# Designing a minibinder against an ArsR/SmtB family transcription factor

Our target is an ArsR/SmtB family transcription factor from Alphaproteobacteria.

Target sequence: MLNEAEILTVLTALSQETRLRIVRTLVSAFPEGIPAGRLARSVGRSPPTLTFHLRVLEQAGLVQSRREAQSIIYTAMPERLTSLGTGLMEGCCGGRPEFCSPGEPERDIHTVASVRCGTEAGS

Starting binder: GLKEKKEKFKKFMKKNAKKQGIDEEVIEKFLKKIDNEDLSLYEEMESFLDFVEEHDFEFSEEDMEEYKEIIDDYLEAIKAQQ

Structure prediction before any mutation:
Amino acid sequence: MLNEAEILTVLTALSQETRLRIVRTLVSAFPEGIPAGRLARSVGRSPPTLTFHLRVLEQAGLVQSRREAQSIIYTAMPERLTSLGTGLMEGCCGGRPEFCSPGEPERDIHTVASVRCGTEAGS
Amino acid sequence: GLKEKKEKFKKFMKKNAKKQGIDEEVIEKFLKKIDNEDLSLYEEMESFLDFVEEHDFEFSEEDMEEYKEIIDDYLEAIKAQQ
């Protein structure tokens, strides 16, 4: 579970155009990842600029790297994005997560007036 | 401390600017401006990134590793301020 400081770190890391593009690109290439050189060309940035953004993303837990032979391969960490979503929704609806689970609606929950704080089922 | 880390970064930038053929007056003026502005750590880091991108810096493998360490130090300091 991400605490508030970790949530802020992840949101800050994603709040930049190049970093958002990097994350989306690496998510689409998960789990294989992308070599740093190809990633730089894909986002149109010089290697030092890419390195800066990748370090910000790594520190936020959104990407990781591994060395394969002469290349550094970057891969997304999709679990971090899932944890962000979970963290943002923590305590939703007064601790009634059934109202905040759009992928599995709680069979027409009818027990509380505040049921409408989550995502509506059936839309 | 942090002051020592900032001096390390300045030395790094001067070294690499010289390798790139950047006029010494240009890098010194930039570094003096950074010192004289009341910037947060994040704003300072962004300013360095802008300079790196503006001048198309290329680092050797060893200098790239040093660059990563410096970035990490700044990011850790920023987290400590939160």
């Amino acid at each position: 579970m991400l605490n508030e400081a970790e949530i802020l770190t992840v949101l800050t890391a994603l709040s930049q155009e190049t970093r958002l593009r990097i994350v989306r690109t690496l998510v689409s290439a998960f789990p294989e990842g992308i070599p740093a050189g190809r990633l730089a060309r894909s986002v149109g940035r010089s290697p030092p600029t890419l390195t800066f953004h990748l370090r910000v993303l790594e520190q936020a837990g959104l990407v990781q790297s591994r060395r394969e032979a002469q290349s550094i391969i970057y891969t997304a960490m999709p679990e971090r994005l899932t944890s962000l979503g979970t963290g943002l929704m923590e305590g939703c609806c007064g601790g009634r997560p059934e109202f905040c689970s759009p992928g599995e609606p709680e069979r027409d929950i009818h027990t509380v007036a505040s049921v409408r704080c989550g995502t509506e089922a059936g839309s | 401390g942090l002051k020592e880390k900032k001096e390390k970064f300045k030395k790094f930038m001067k070294k690499n600017a010289k390798k790139q053929g950047i006029d010494e007056e240009v890098i010194e003026k930039f570094l003096k401006k950074i010192d004289n502005e009341d910037l947060s750590l994040y704003e300072e880091m962004e300013s360095f990134l802008d300079f790196v991108e503006e001048h198309d810096f290329e680092f050797s493998e060893e200098d790239m590793e040093e660059y990563k360490e410096i970035i990490d130090d700044y990011l850790e300091a920023i987290k400590a301020q939160q």

Every structure and binding outcome we discuss comes from a model, not from a measurement.

## Trial 1

We begin with M64->R/K68->E/L75->A, and predicted binding is far weaker. The original residues, all in binder helix 4, cover a broad stretch of target: M64 meets P47, P48 and T51, K68 meets T51 and R55, and L75 meets V56 and Q59. The model cannot place the variant reliably, so lost hydrophobic packing is only a plausible explanation. The starting design remains the current lead.

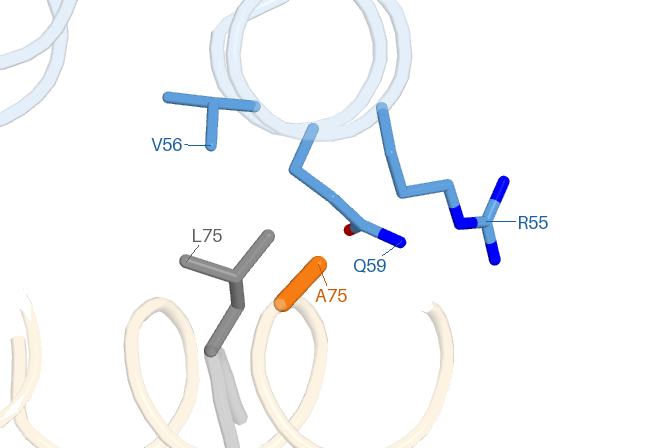
Here is L75->A near target R55, V56 and Q59, with the old side chain gray, the new one orange and target residues blue. In every panel, a dashed line is a polar contact in that particular model; the text follows the consensus of the predictions, so the two can differ.

## Trial 2

Next comes F57->E/Y67->F, which the calculation disfavors. Binder loop residue 57 loses a marginal contact with target P48. At binder position 67, phenylalanine still packs but cannot make tyrosine's hydrogen bond to the P48 backbone. That bond may matter, although we cannot separate the replacements.

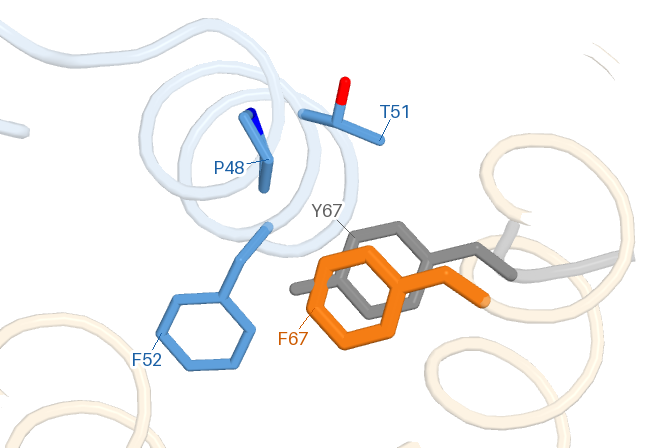
Y67->F appears beside target P48, T51 and F52.

## Trial 3

What about K68->R alone? It is predicted to be neutral, and we keep lysine. Both side chains lie against target T51 and R55, so the exchange leaves a positive charge beside a positive target residue.

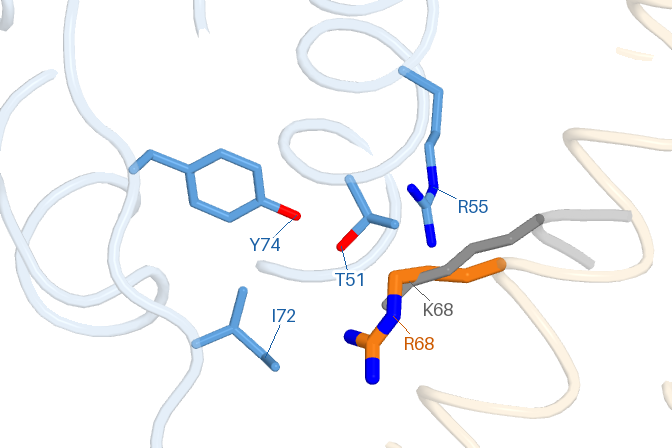
K68->R is shown with target T51 and R55.

## Trial 4

Now E37->P, a predicted gain that becomes the current lead. Neither residue at this binder loop position holds a target contact. Elsewhere, binder E53 trades its salt bridge with target R45 for hydrogen bonds to S46, and binder I71 reaches target T51. Proline may stiffen the loop and so adjust the helices, but that is an inference.

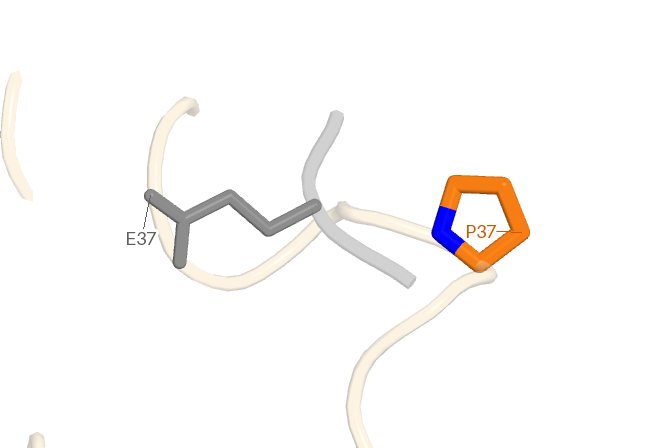
For E37->P, the old binder is overlaid on the new pose, with no target residue near enough to draw.

## Trial 5

With F59->N, the design is inferior by the score. This binder loop residue still touches target P48, but binder V52 lets go of it, and binder Y67 loses both its P48 hydrogen bond and its T51 contact. New contacts from binder E46 do not compensate. The phenyl ring, which we keep, probably organizes the packing around the target's proline.

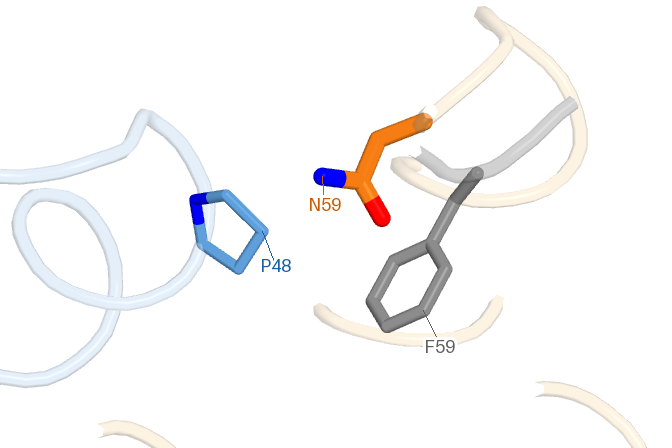
F59->N sits beside target P48, with the old binder overlaid on the new pose.

## Trial 6

Back in helix 4, Y67->W/K68->I is favored by the calculation, and both replacements go forward. Binder W67 preserves the hydrogen bond to the target's P48 backbone and the packing against P48 and T51, while binder I68 still meets T51. These unchanged contacts do not explain the gain. A larger ring could help, as could removing positive charge near target R55.

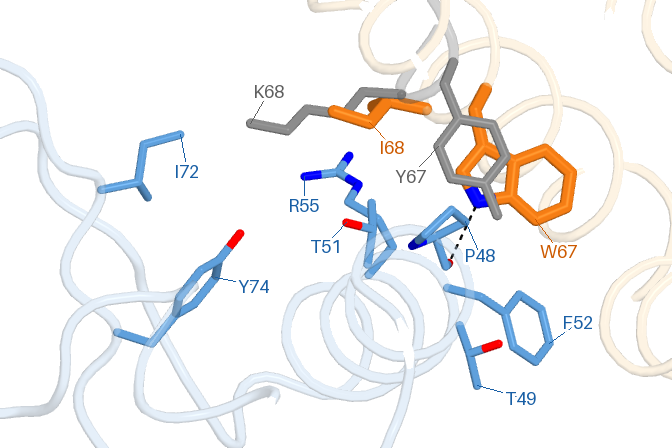
Y67->W/K68->I is drawn with target P48, T51, F52 and R55.

## Trial 7

The pair E53->L/L75->F brings a large predicted loss. In the current lead, binder E53 hydrogen-bonds to target S46 and T49, which a leucine side chain cannot do. Phenylalanine might also crowd target V56 and Q59. With no dependable bound arrangement for the variant, both ideas stay tentative.

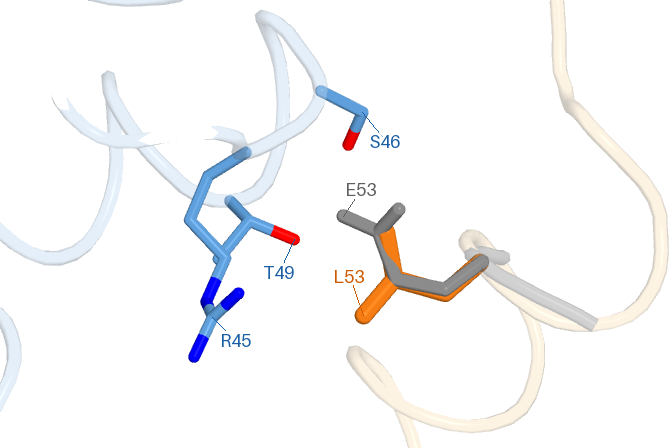
E53->L is shown near target R45, S46 and T49, with the variant overlaid on the earlier pose.

## Trial 8

Consider M64->W/D72->A, which is predicted to be deleterious. Tryptophan keeps the contacts with target P48 and T51 and adds P47, though binder I68 slips off T51. Alanine gives up a salt bridge to target R55 and a hydrogen bond to Q59. The added bulk apparently fails to repay those losses, or carries its own cost.

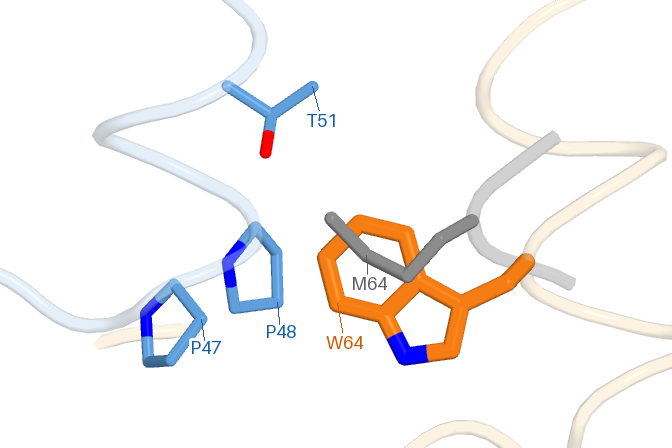
M64->W appears alongside target P47, P48 and T51.

## Trial 9

Moving to helix 3, E46->D leaves predicted binding essentially unchanged. Neither acid engages the target consistently here, and the charge is conserved, which may explain the indifference. The current lead stays.

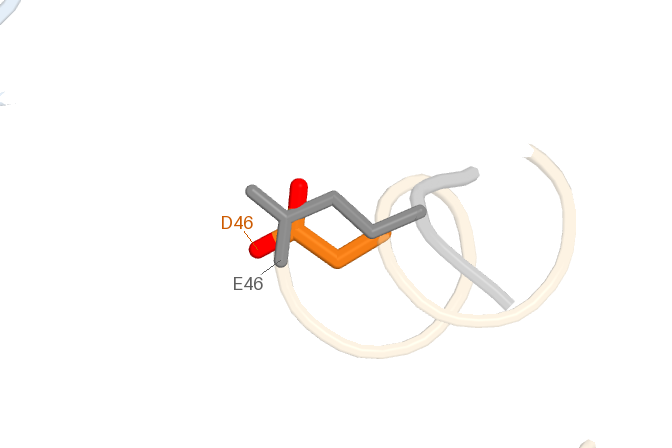
E46->D is shown with no target residue within drawing distance.

## Trial 10

For L49->H/F59->Y/I71->V, predicted binding is much weaker. Look at what the original residues cover on the target: L49 takes T49 and F52, F59 takes P48, and I71 takes T51, F52 and R55. Adding polarity and trimming a side chain plausibly disrupts this patch, but the variant's placement is too uncertain to tell us how.

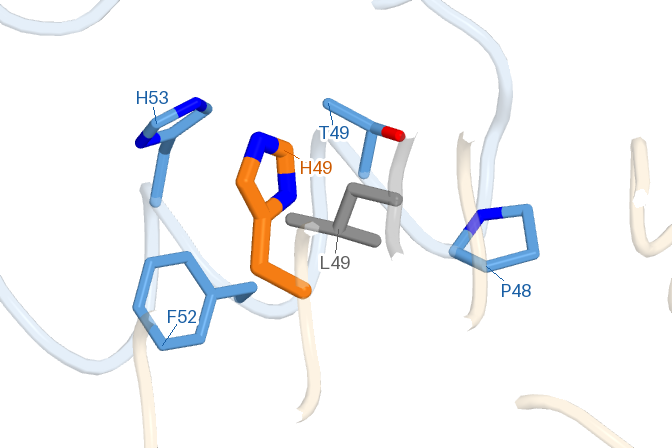
L49->H is drawn among target P48, T49, F52 and H53.

## Trial 11

Then we have Y42->F/L75->K, strongly disfavored by the calculation. Binder position 42 rests against target F52 with either ring. At binder position 75, however, lysine loses target V56 and only grazes Q59. Putting a charge where leucine packed looks like the likelier cause.

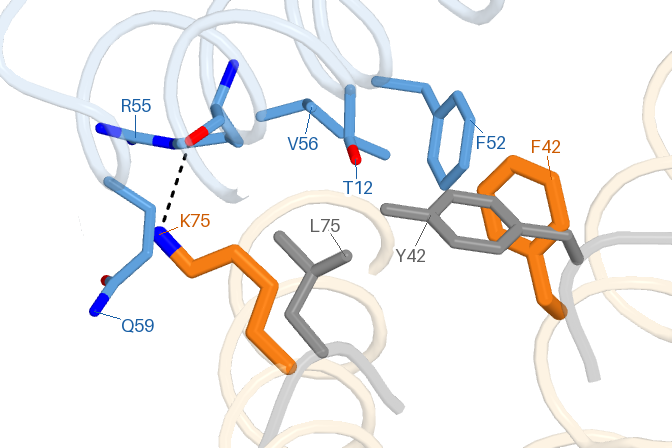
Y42->F/L75->K appears with target T12, F52, V56 and Q59.

## Trial 12

In helix 3, L49->A/D50->E/E53->D is superior by the score and becomes the current lead. Binder A49 keeps target F52 but releases T49. Binder D53 now packs against T49, retaining a hydrogen bond there, and exchanges the bonds to target S46 for a salt bridge with R45. Binder position 50 has no lasting contact either way.

Elsewhere, binder E46 pairs with target R19, binder W67 reaches target F52, and binder Q82 hydrogen-bonds to target T9. Shorter side chains may let the helix settle closer, though no replacement is tested alone.

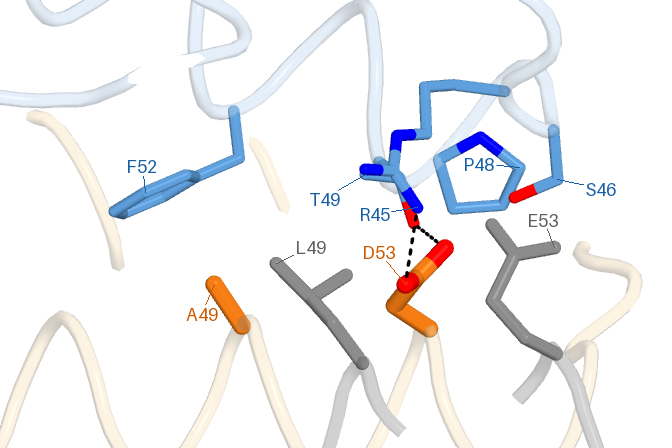
L49->A/E53->D is shown with target R45, S46, T49 and F52.

## Trial 13

The combination K10->R/M45->L/E46->D gives a predicted loss. Binder position 10, in helix 1, stays out of the interface, and binder L45 meets target F52 as methionine does. Binder D46 keeps the salt bridge to target R19 but loses F52. Thinner packing around that ring may outweigh the hydrogen bonds that binder D53 gains.

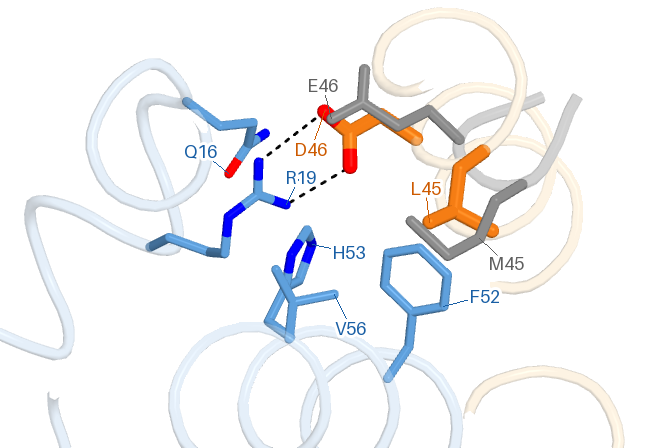
M45->L/E46->D is drawn near target R19, F52 and H53.

## Trial 14

Now take Y42->L/E46->D. This pair is predicted to be beneficial, and we carry it forward. Binder Y42, which by now rests on target T12, gives way to a leucine against F52 and V56. Binder D46 holds both target R19 and F52 this time, and hydrogen bonds appear from the binder's A49 backbone to target T49 and from binder D53 to target S46.

Notice that E46->D has accompanied a tie, a loss and a gain. Leucine's hydrophobic fit is therefore a tempting explanation, but the aspartate's effect may depend on its neighbors.

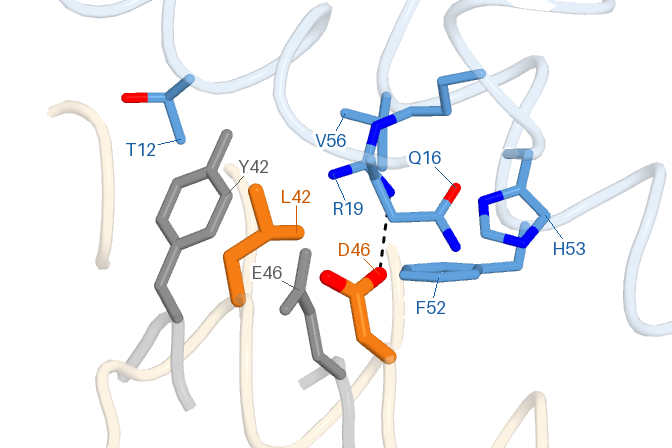
Y42->L/E46->D appears with target T12, R19, F52 and V56.

## Trial 15

With M45->L/D56->G, the design is about level by the score, and the current lead stands. Leucine preserves the contact with target F52, while binder loop position 56 makes no persistent contact before or after. Either hydrophobic residue seems acceptable at binder position 45 in this setting.

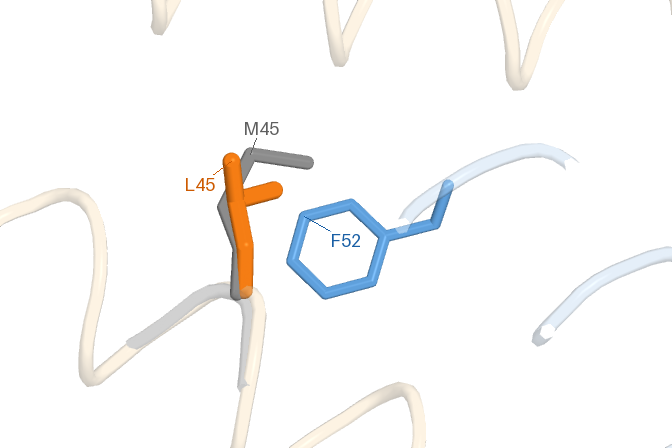
M45->L sits beside target F52.

## Trial 16

The replacements L42->E/D46->E/D53->E are predicted to be strongly deleterious. Binder E42 abandons target F52 and V56, as we might expect of a charge facing a hydrophobic surface. Binder E46 retains target R19 and F52. Binder E53 keeps its salt bridge to target R45 but loses the hydrogen bonds to S46 and T49, and the binder's A49 backbone bond goes too. Positions 42 and 53 are thus the main suspects.

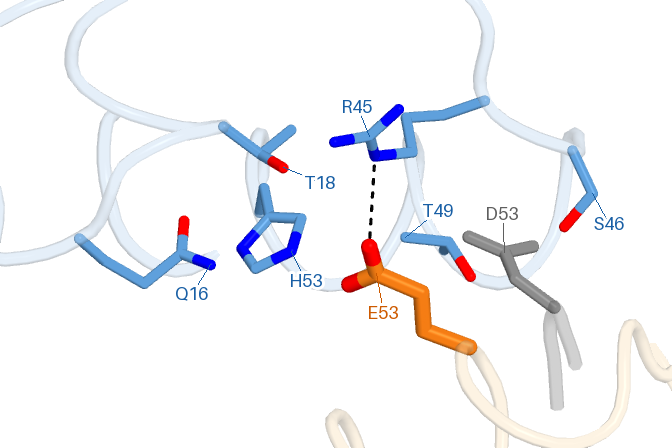
D53->E is shown near target R45, S46 and T49.

## What this target wants

The best design overall comes from trial 14 and carries E37->P/Y42->L/E46->D/L49->A/D50->E/E53->D/Y67->W/K68->I. Its predicted binding is far stronger than at the start, and its interface is modelled with confidence.

Final binder: GLKEKKEKFKKFMKKNAKKQGIDEEVIEKFLKKIDNPDLSLLEEMDSFAEFVDEHDFEFSEEDMEEWIEIIDDYLEAIKAQQ

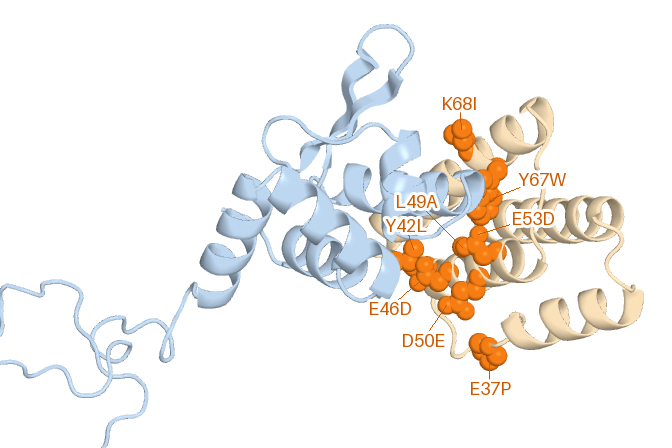
The whole final complex shows the target in pale blue, the binder in pale orange and side chains that differ from the start as orange spheres.

So what should we take home? The predictions favor hydrophobic cover over target P48, F52 and V56. Binder L42, M45, a small A49 and I71 surround F52, while binder F59 and M64 cover P48, and binder L75 meets V56. At binder position 67, they favor an aromatic residue that can donate a hydrogen bond to the P48 backbone, paired with an uncharged I68 beside target R55.

Around that patch, they favor binder acids facing target arginines: D46 with R19, D53 with R45, and D72 with R55. The short D53 also bonds to target S46 and T49. Away from the interface, proline is favored at binder position 37.

They disfavor asparagine at binder position 59, and designs that put charge at 42 or 75 or strip the acid from 53 or 72. Most of these lessons come from combined replacements, so we should trust the pattern more than any single assignment.